# A nanobody against a BsuPI domain

How do you grip a protein surface that mixes small, greasy side chains with exposed charges? Nonpolar groups offer packing, but a charge that loses its water generally needs a polar partner in return. That is the problem posed by our target, an intracellular proteinase inhibitor BsuPI domain-containing protein from Halobacteria.

Here is the target sequence: MSLEGALEASVSSAPTGPEPDTPDSRAVEFAFTVRNEGSETVELSFSDAASAEFVVYEDGEEVWRFTEGRMFAQLLSRERLEPGDARTYRERWEDPRPGEYAVIATLRAAESDCQARATVSVPE

And here is our starting nanobody: QVQLQESGGGLVQPGGSLRLSCAASGSISSILFMGWYRQPPGKQREWVATIFRNGNTLYADSVKGRFAISRDNAKNTVYLQMNDLKPEDTAVYYCNALSFSEDSWGQGTQVTVSS

Predicted complex (target, then binder):
Amino acid sequence: MSLEGALEASVSSAPTGPEPDTPDSRAVEFAFTVRNEGSETVELSFSDAASAEFVVYEDGEEVWRFTEGRMFAQLLSRERLEPGDARTYRERWEDPRPGEYAVIATLRAAESDCQARATVSVPE
Amino acid sequence: QVQLQESGGGLVQPGGSLRLSCAASGSISSILFMGWYRQPPGKQREWVATIFRNGNTLYADSVKGRFAISRDNAKNTVYLQMNDLKPEDTAVYYCNALSFSEDSWGQGTQVTVSS
Repeated sequence: MSLEGALEASVSSAPTGPEPDTPDSRAVEFAFTVRNEGSETVELSFSDAASAEFVVYEDGEEVWRFTEGRMFAQLLSRERLEPGDARTYRERWEDPRPGEYAVIATLRAAESDCQARATVSVPE
Repeated sequence: QVQLQESGGGLVQPGGSLRLSCAASGSISSILFMGWYRQPPGKQREWVATIFRNGNTLYADSVKGRFAISRDNAKNTVYLQMNDLKPEDTAVYYCNALSFSEDSWGQGTQVTVSS
């Protein structure tokens, strides 16, 4: 096994406007880290700017997908991970409904679909 | 703590079938989903299939239509029915369970598809 994935999913809050008593907006922040745990250099090729996919499920039903309804530049790129190197891919799910969720992150490289999973609770 | 034990691997000819089992024990009530991964020889581990608590299933494109994941709640056991097996399905198959407290893995079971 050469690539190992880890996913963190956490709820954050931010003000919706500059006024001090405006309600906060909430998001789930994702940090998907891919680390080369092997002894050989791994090369990763990407065909567009969406290097990772993030999908959120509520009890088996897909409720959000990072790439849905979005357009990505069709830029070819490569990343090289020497043994021990890691890369972190970050995205946000805005205005989540309260609930209990499972999240699956998947690397969108030609050489690997390295995957990680996490859970997150969005409070009322 | 969740413990996972796979069984059912073996040698099979191309076009054949196998059924893998994954028995779960311990703190199983907190499991959100279970699934199967596989590690082909000389390659990295890849996702195969997932089953959620509500019974919904997901499959990797490479196995869709040939593999079926299912669950027997009375036995706390998840199955992977593998049909129309191909040499590229040769791998060590791992059971996985995710809960809020832990991400648990079995020891793996070898599947070899060869004539």

We number each chain sequentially, without an antibody numbering scheme. However reasonable they look, all the structures and binding effects here are computed, and none is measured.

At the start, the binder's CDR1 and CDR3 lie against target strands carrying E100, A102, R117 and T119. CDR2 meets target Y57 and the loop at D59 and G60, while framework residues reach target Q115 and R117. A script picks the substitutions, and each design is compared with the best so far, which we'll call the working design.

## The patch around target E100

We begin in CDR3 with F100R, which is predicted to be inconsequential for binding. The binder's phenylalanine packs against target E100, T119 and V120, and arginine exchanges that packing for a salt bridge to E100. The trade appears roughly even, so we keep the starting design.

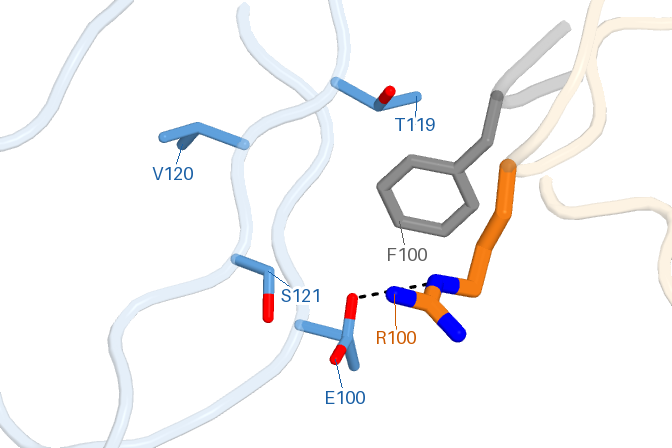
F100R beside target E100, T119, V120 and S121, with the old side chain gray, the new one orange and the target's residues blue. Only one of the repeated predictions is pictured each time, with dashes for its possible hydrogen bonds; the text follows the consensus of the predictions, so the two can differ.

When you put L32F and F100R into the binder together, predicted affinity rises. R100 makes the same salt bridge. In CDR1, L32 packs only on target T119, whereas the phenylalanine also reaches E100, Y101 and A102. Since F100R alone makes little difference, the gain probably comes from position 32, at least with the arginine present. Both substitutions enter the working design.

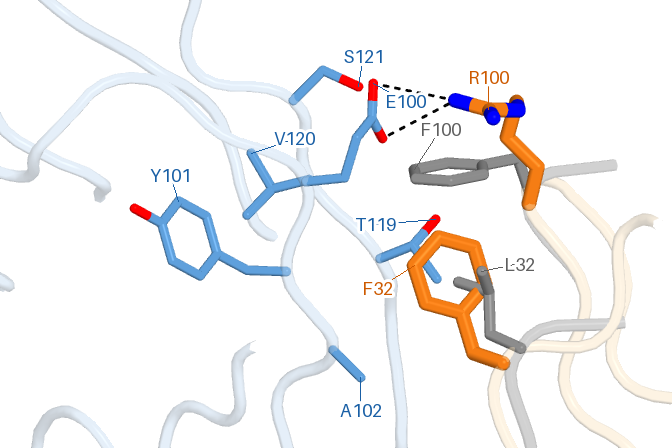
L32F and F100R with target E100, Y101, A102, T119, V120 and S121.

## The target's D59 loop and neighboring strands

Carrying N54S, the binder is predicted to interact far more weakly than the working design does. N54, in CDR2, hydrogen-bonds to the backbone of target D59 and packs against D59 and G60. Serine is shorter and may serve this loop less well, but the variant has no reliable docked structure for us to inspect. We keep N54.

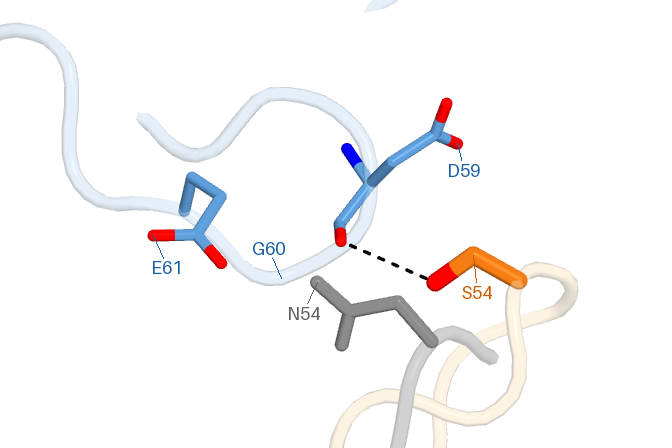
N54S at the target loop of D59, G60 and E61.

It seems that S99A and D103T, placed together in CDR3, are strongly unfavorable to predicted binding. S99 only grazes target T119, while D103 forms a salt bridge with target R117, which threonine cannot do. It is tempting to blame the missing charge, but two things change at once and the modelled complex is uncertain. Neither is kept.

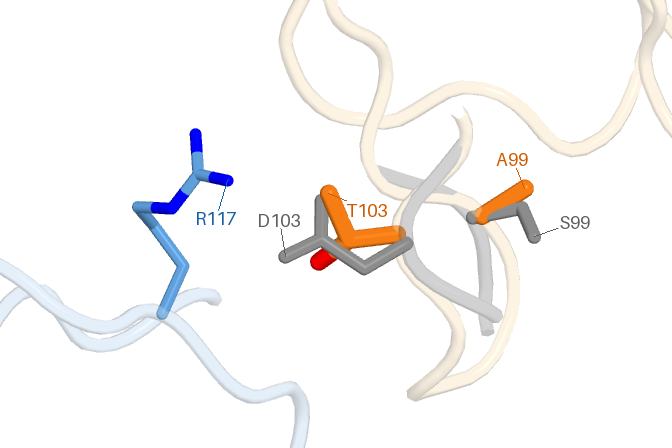
D103T and S99A, overlaid on the earlier design's pose, with target R117.

For binding to the target, F32Y is predicted to be harmful. The binder's tyrosine gains a hydrogen bond to target E100 and still packs on A102 and T119, but gives up the phenylalanine's packing on E100 and Y101. The new bond may not repay that loss and the cost of taking water from a hydroxyl. F32 stays.

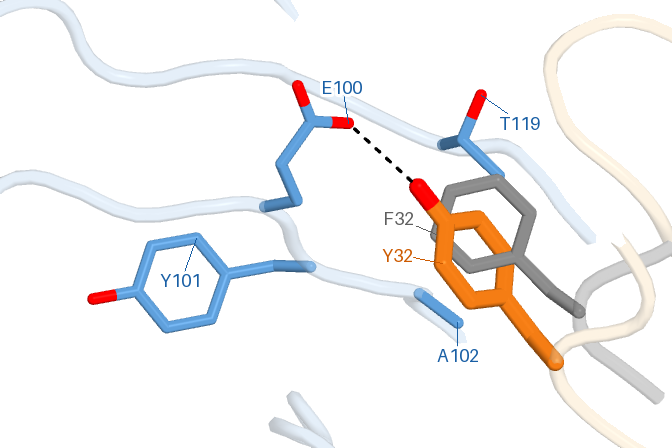
F32Y with target E100, Y101, A102 and T119.

Move one position along CDR1, put in F33L, and predicted affinity rises. The phenylalanine packs on target A102, I104 and R117, whereas leucine only brushes A102 and R117. So less contact gives a better result. Perhaps the ring crowds the interface, though the contacts do not establish that. L33 joins the working design.

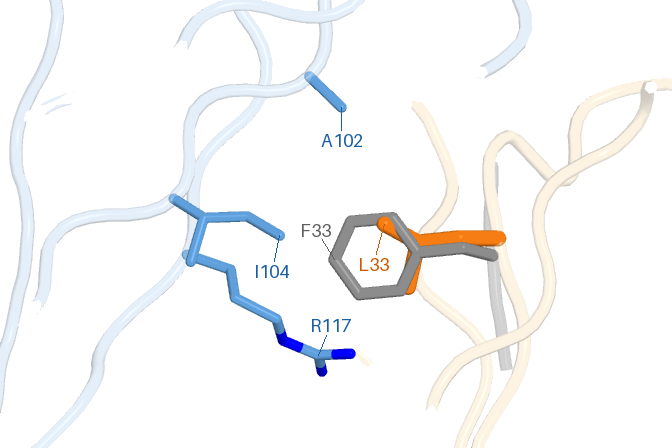
F33L facing target A102, I104 and R117.

With N54S in this new background, the binder's modelled interaction is weaker than the working design's. This time we can read the structure. Serine keeps the backbone hydrogen bond and packing at target D59, but loses asparagine's packing on G60 and its hydrogen bond to E61. Binder F32 also loses its packing on target A102. The longer amide seems to suit this loop better, and it stays.

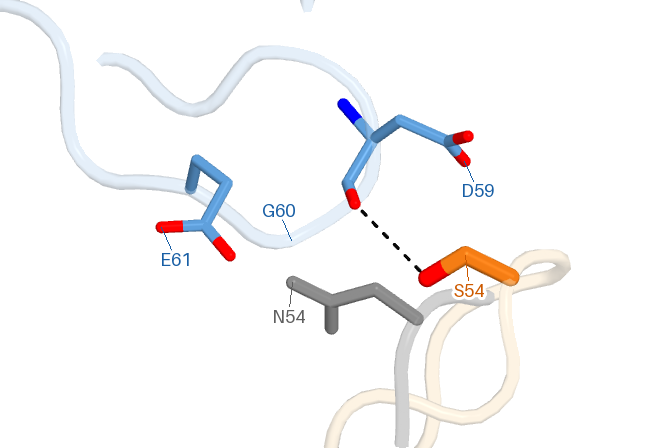
N54S in the L33 background, with target D59, G60 and E61.

The pair F52L and L98E appears strongly unfavorable to predicted binding. F52, in CDR2, packs on target Y57 and G60, and L98, in CDR3, lies across target R117, A118 and T119. One substitution removes a flat ring, and the other puts a charge where a nonpolar side chain packs. With no trustworthy pose, we cannot apportion the damage, and we drop both.

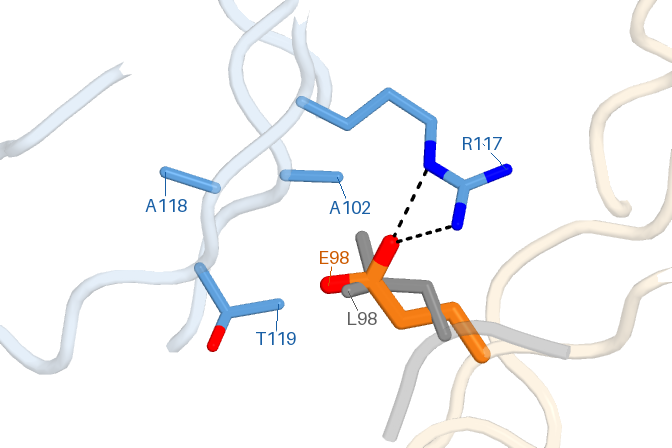
L98E with target A102, R117, A118 and T119.

For binding, D103N is computed to be inconsequential. The binder's salt bridge to target R117 gives way to a glancing contact, while framework Q44 gains packing on target L3. So the bridge looks dispensable here, which cautions us against blaming charge alone for the S99A and D103T result. The working design retains D103.

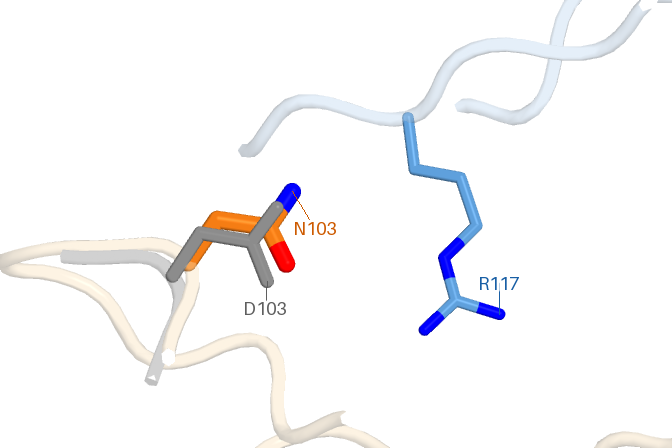
D103N beside target R117.

## Around target Y57 and A102

When you put F52Y into the binder, predicted affinity falls sharply. The only addition is a hydroxyl on the ring that packs against target Y57 and G60, yet no convincing complex emerges. That snug contact may have no room, or no partner, for a polar tip. We keep F52.

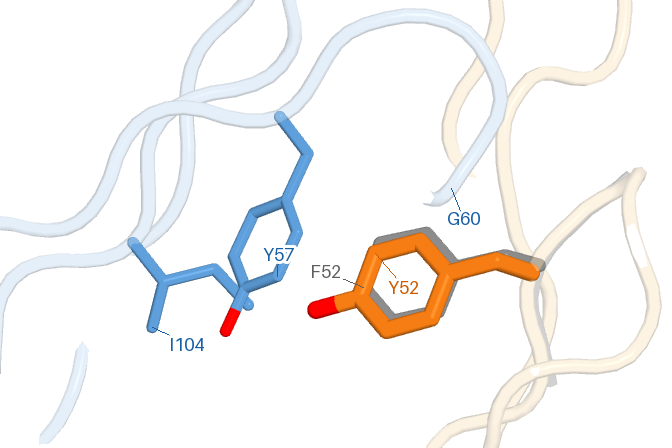
F52Y with target Y57, G60 and I104.

Carrying F32N, the binder forms a weaker predicted interaction than the working design. Asparagine packs only on target T119, giving up E100, Y101 and A102. CDR2 contacts shift too, with binder N56 and L58 gaining packing while N54 loses its hold on target G60 and E61. As with tyrosine, added polarity seems a poor fit at position 32, and we leave it out.

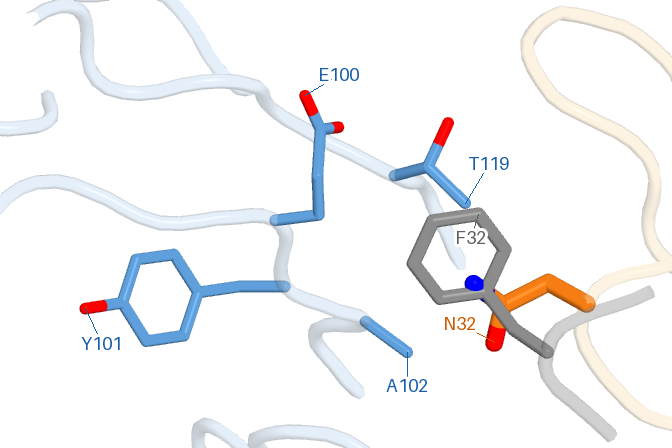
F32N with target E100, Y101, A102 and T119.

It seems that L58V, in CDR2, is very unfavorable to modelled binding. Leucine makes only light contact with target Y57 and I104. The shorter valine still grazes Y57 but no longer reaches I104, and binder F32 loses its packing on target A102. These small changes hardly explain so large a drop. L58 stays.

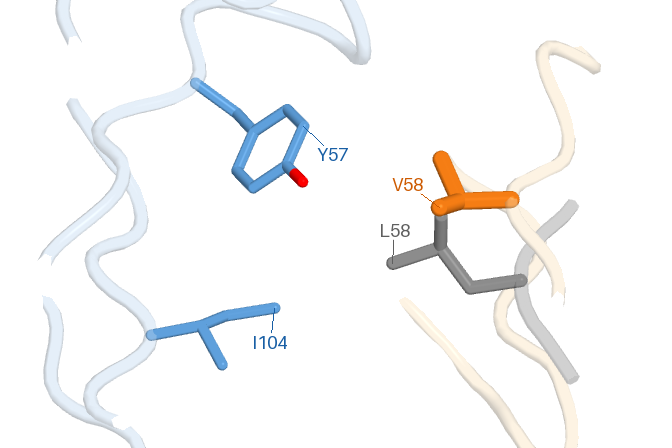
L58V near target Y57 and I104.

For binding to the target, L33I together with S99G is predicted to be harmful. Isoleucine packs on target R117, which leucine only brushes, and glycine skims target T119 much as serine does. Meanwhile, binder D103 loses its salt bridge to R117, although D103N suggests that this alone is tolerable. Isoleucine's branching or glycine's flexibility could be responsible, and we keep neither.

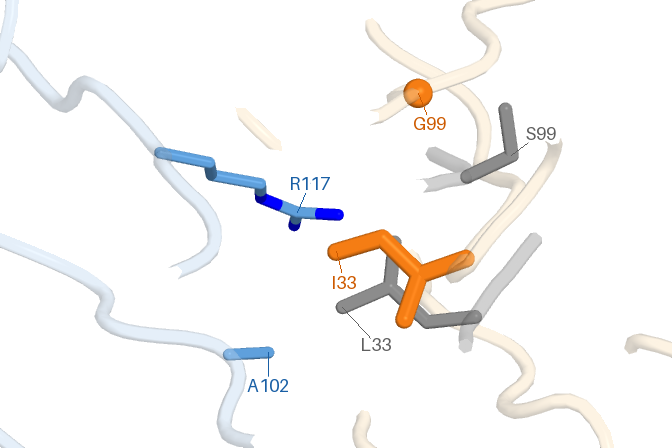
L33I and S99G with target A102 and R117.

When you put N56P into CDR2, predicted affinity rises. Asparagine's hydrogen bond to the backbone of target G60 is replaced by proline packing on that residue. Binder Y37, Q44 and L58 gain packing on target Q115, L3 and Y57, respectively. There are losses too, between binder F32 and target A102, and between binder N54 and target G60 and E61. Proline restricts the backbone, so it may hold CDR2 in a useful shape. P56 enters the working design.

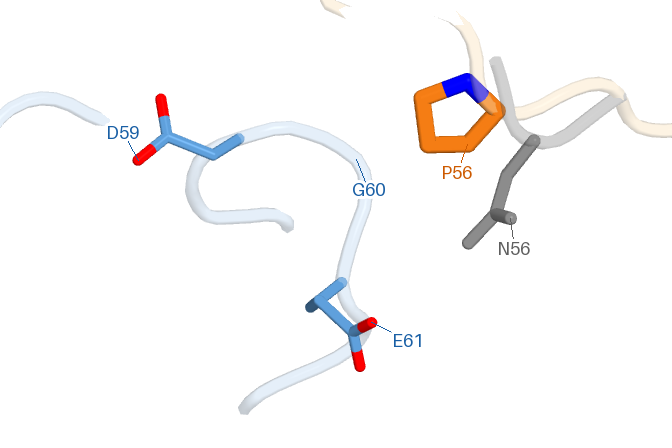
N56P against target D59, G60 and E61.

With L33A and N54Y, the binder's computed interaction is far weaker than the working design's. Alanine trims a side chain that lightly touches target A102 and R117, while tyrosine puts a bulky ring in place of the amide bonded to target D59's backbone. Either could matter, and the pose is too uncertain to tell us. Both are set aside.

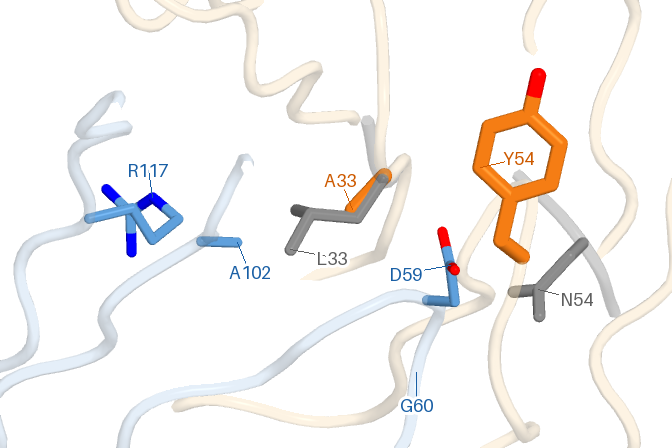
N54Y and L33A, overlaid on the earlier design's pose, with target D59, G60, A102 and R117.

## The target's strands and the CDR2 contact

F32Y, now placed alongside P56, appears unfavorable to predicted binding. Here phenylalanine packs on target E100 and T119. Tyrosine packs on Y101, A102 and T119 and adds backbone hydrogen bonds to D59 and E100. But look farther away: binder Y37 and N96 lose packing on target Q115 and R117, and binder R45 loses a salt bridge to target E4. Satisfying the hydroxyl may shift the whole binder, so we keep F32.

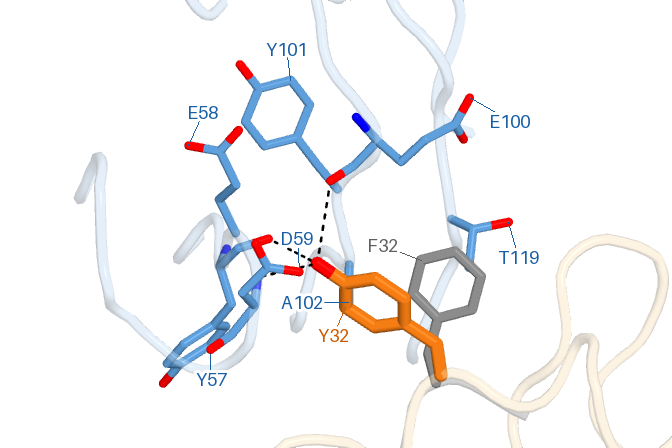
F32Y with target Y57, E58, D59, E100, Y101, A102 and T119.

For binding to the target, F32V is predicted to be beneficial. Valine gives up the ring's packing on target E100 and T119 and only skims A102 and T119. Binder R100 also loses its salt bridge to target E100. The contacts do not explain this gain, but across the variants at position 32, nonpolar character seems a better guide than size. V32 joins the working design.

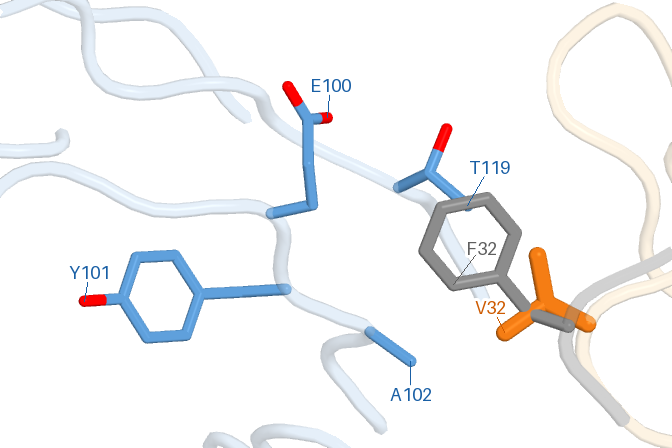
F32V with target E100, Y101, A102 and T119.

When you put N96F into CDR3, predicted affinity falls steeply. Asparagine both packs on target R117 and hydrogen-bonds to it, while phenylalanine keeps only the packing. An aromatic ring can pair well with arginine, but here R117 seems to need the compact polar partner. N96 stays.

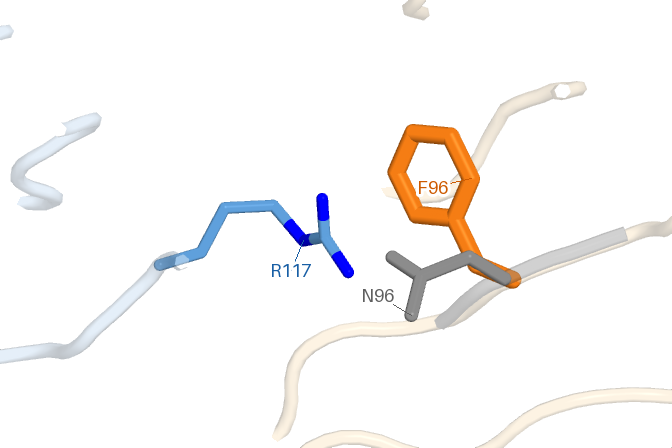
N96F beside target R117.

Carrying F52S, the binder is predicted to interact much more weakly than the working design. Serine removes the ring that rests on target Y57 and G60, and the complex can no longer be modelled with confidence. Taken with F52Y, this suggests a need for a broad, wholly nonpolar side chain. We keep F52.

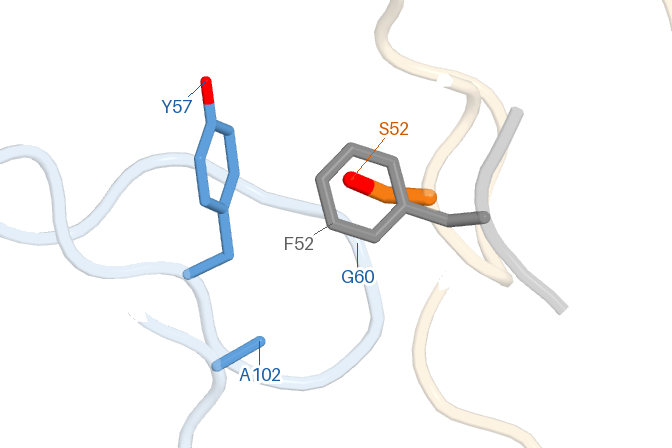
F52S with target Y57, G60 and A102.

## What this surface asks of a binder

The best design overall carries L32V, F33L, N56P and F100R. Its predicted binding is far better than that of the starting nanobody, and its interface is modelled with confidence.

Here is its sequence: QVQLQESGGGLVQPGGSLRLSCAASGSISSIVLMGWYRQPPGKQREWVATIFRNGPTLYADSVKGRFAISRDNAKNTVYLQMNDLKPEDTAVYYCNALSRSEDSWGQGTQVTVSS

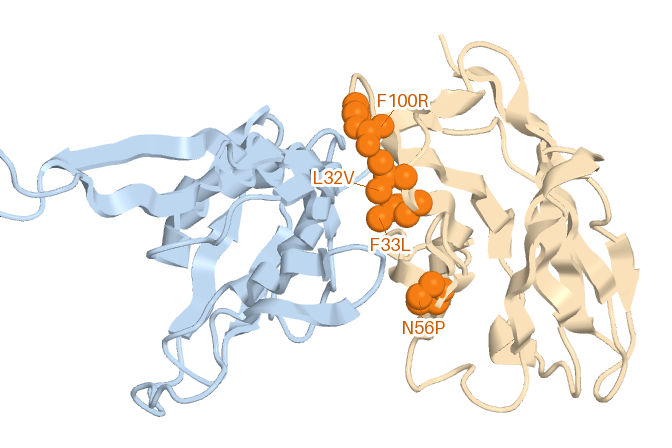
The whole final complex, with the target pale blue, the binder pale orange and the side chains that differ from the start as orange spheres.

The modelled interface centers on target R117. Binder Y37 and N96 hydrogen-bond to it, L98 and W105 pack against it, and D103 supplies a salt bridge. The framework extends the grip, with Y37 and W47 on target Q115, Q44 on S2 and L3, and R45 paired with E4. These framework positions are never varied, so their preferences remain open.

At R117, the predictions favor a small hydrogen-bonding side chain at binder position 96, while the charge at 103 looks optional. Along target Y57, D59 and G60, they favor phenylalanine at binder position 52, asparagine at 54, proline at 56 and leucine at 58. Near target A102 and T119, they favor modest nonpolar side chains, valine at 32 and leucine at 33.

They argue against polar groups at binder positions 32 and 52, shorter side chains at 54 and 58, and a ring at 96. Above all, avoid chasing contacts for their own sake: on this surface, an added hydrogen bond or salt bridge need not improve predicted binding, and a smaller nonpolar side chain sometimes does.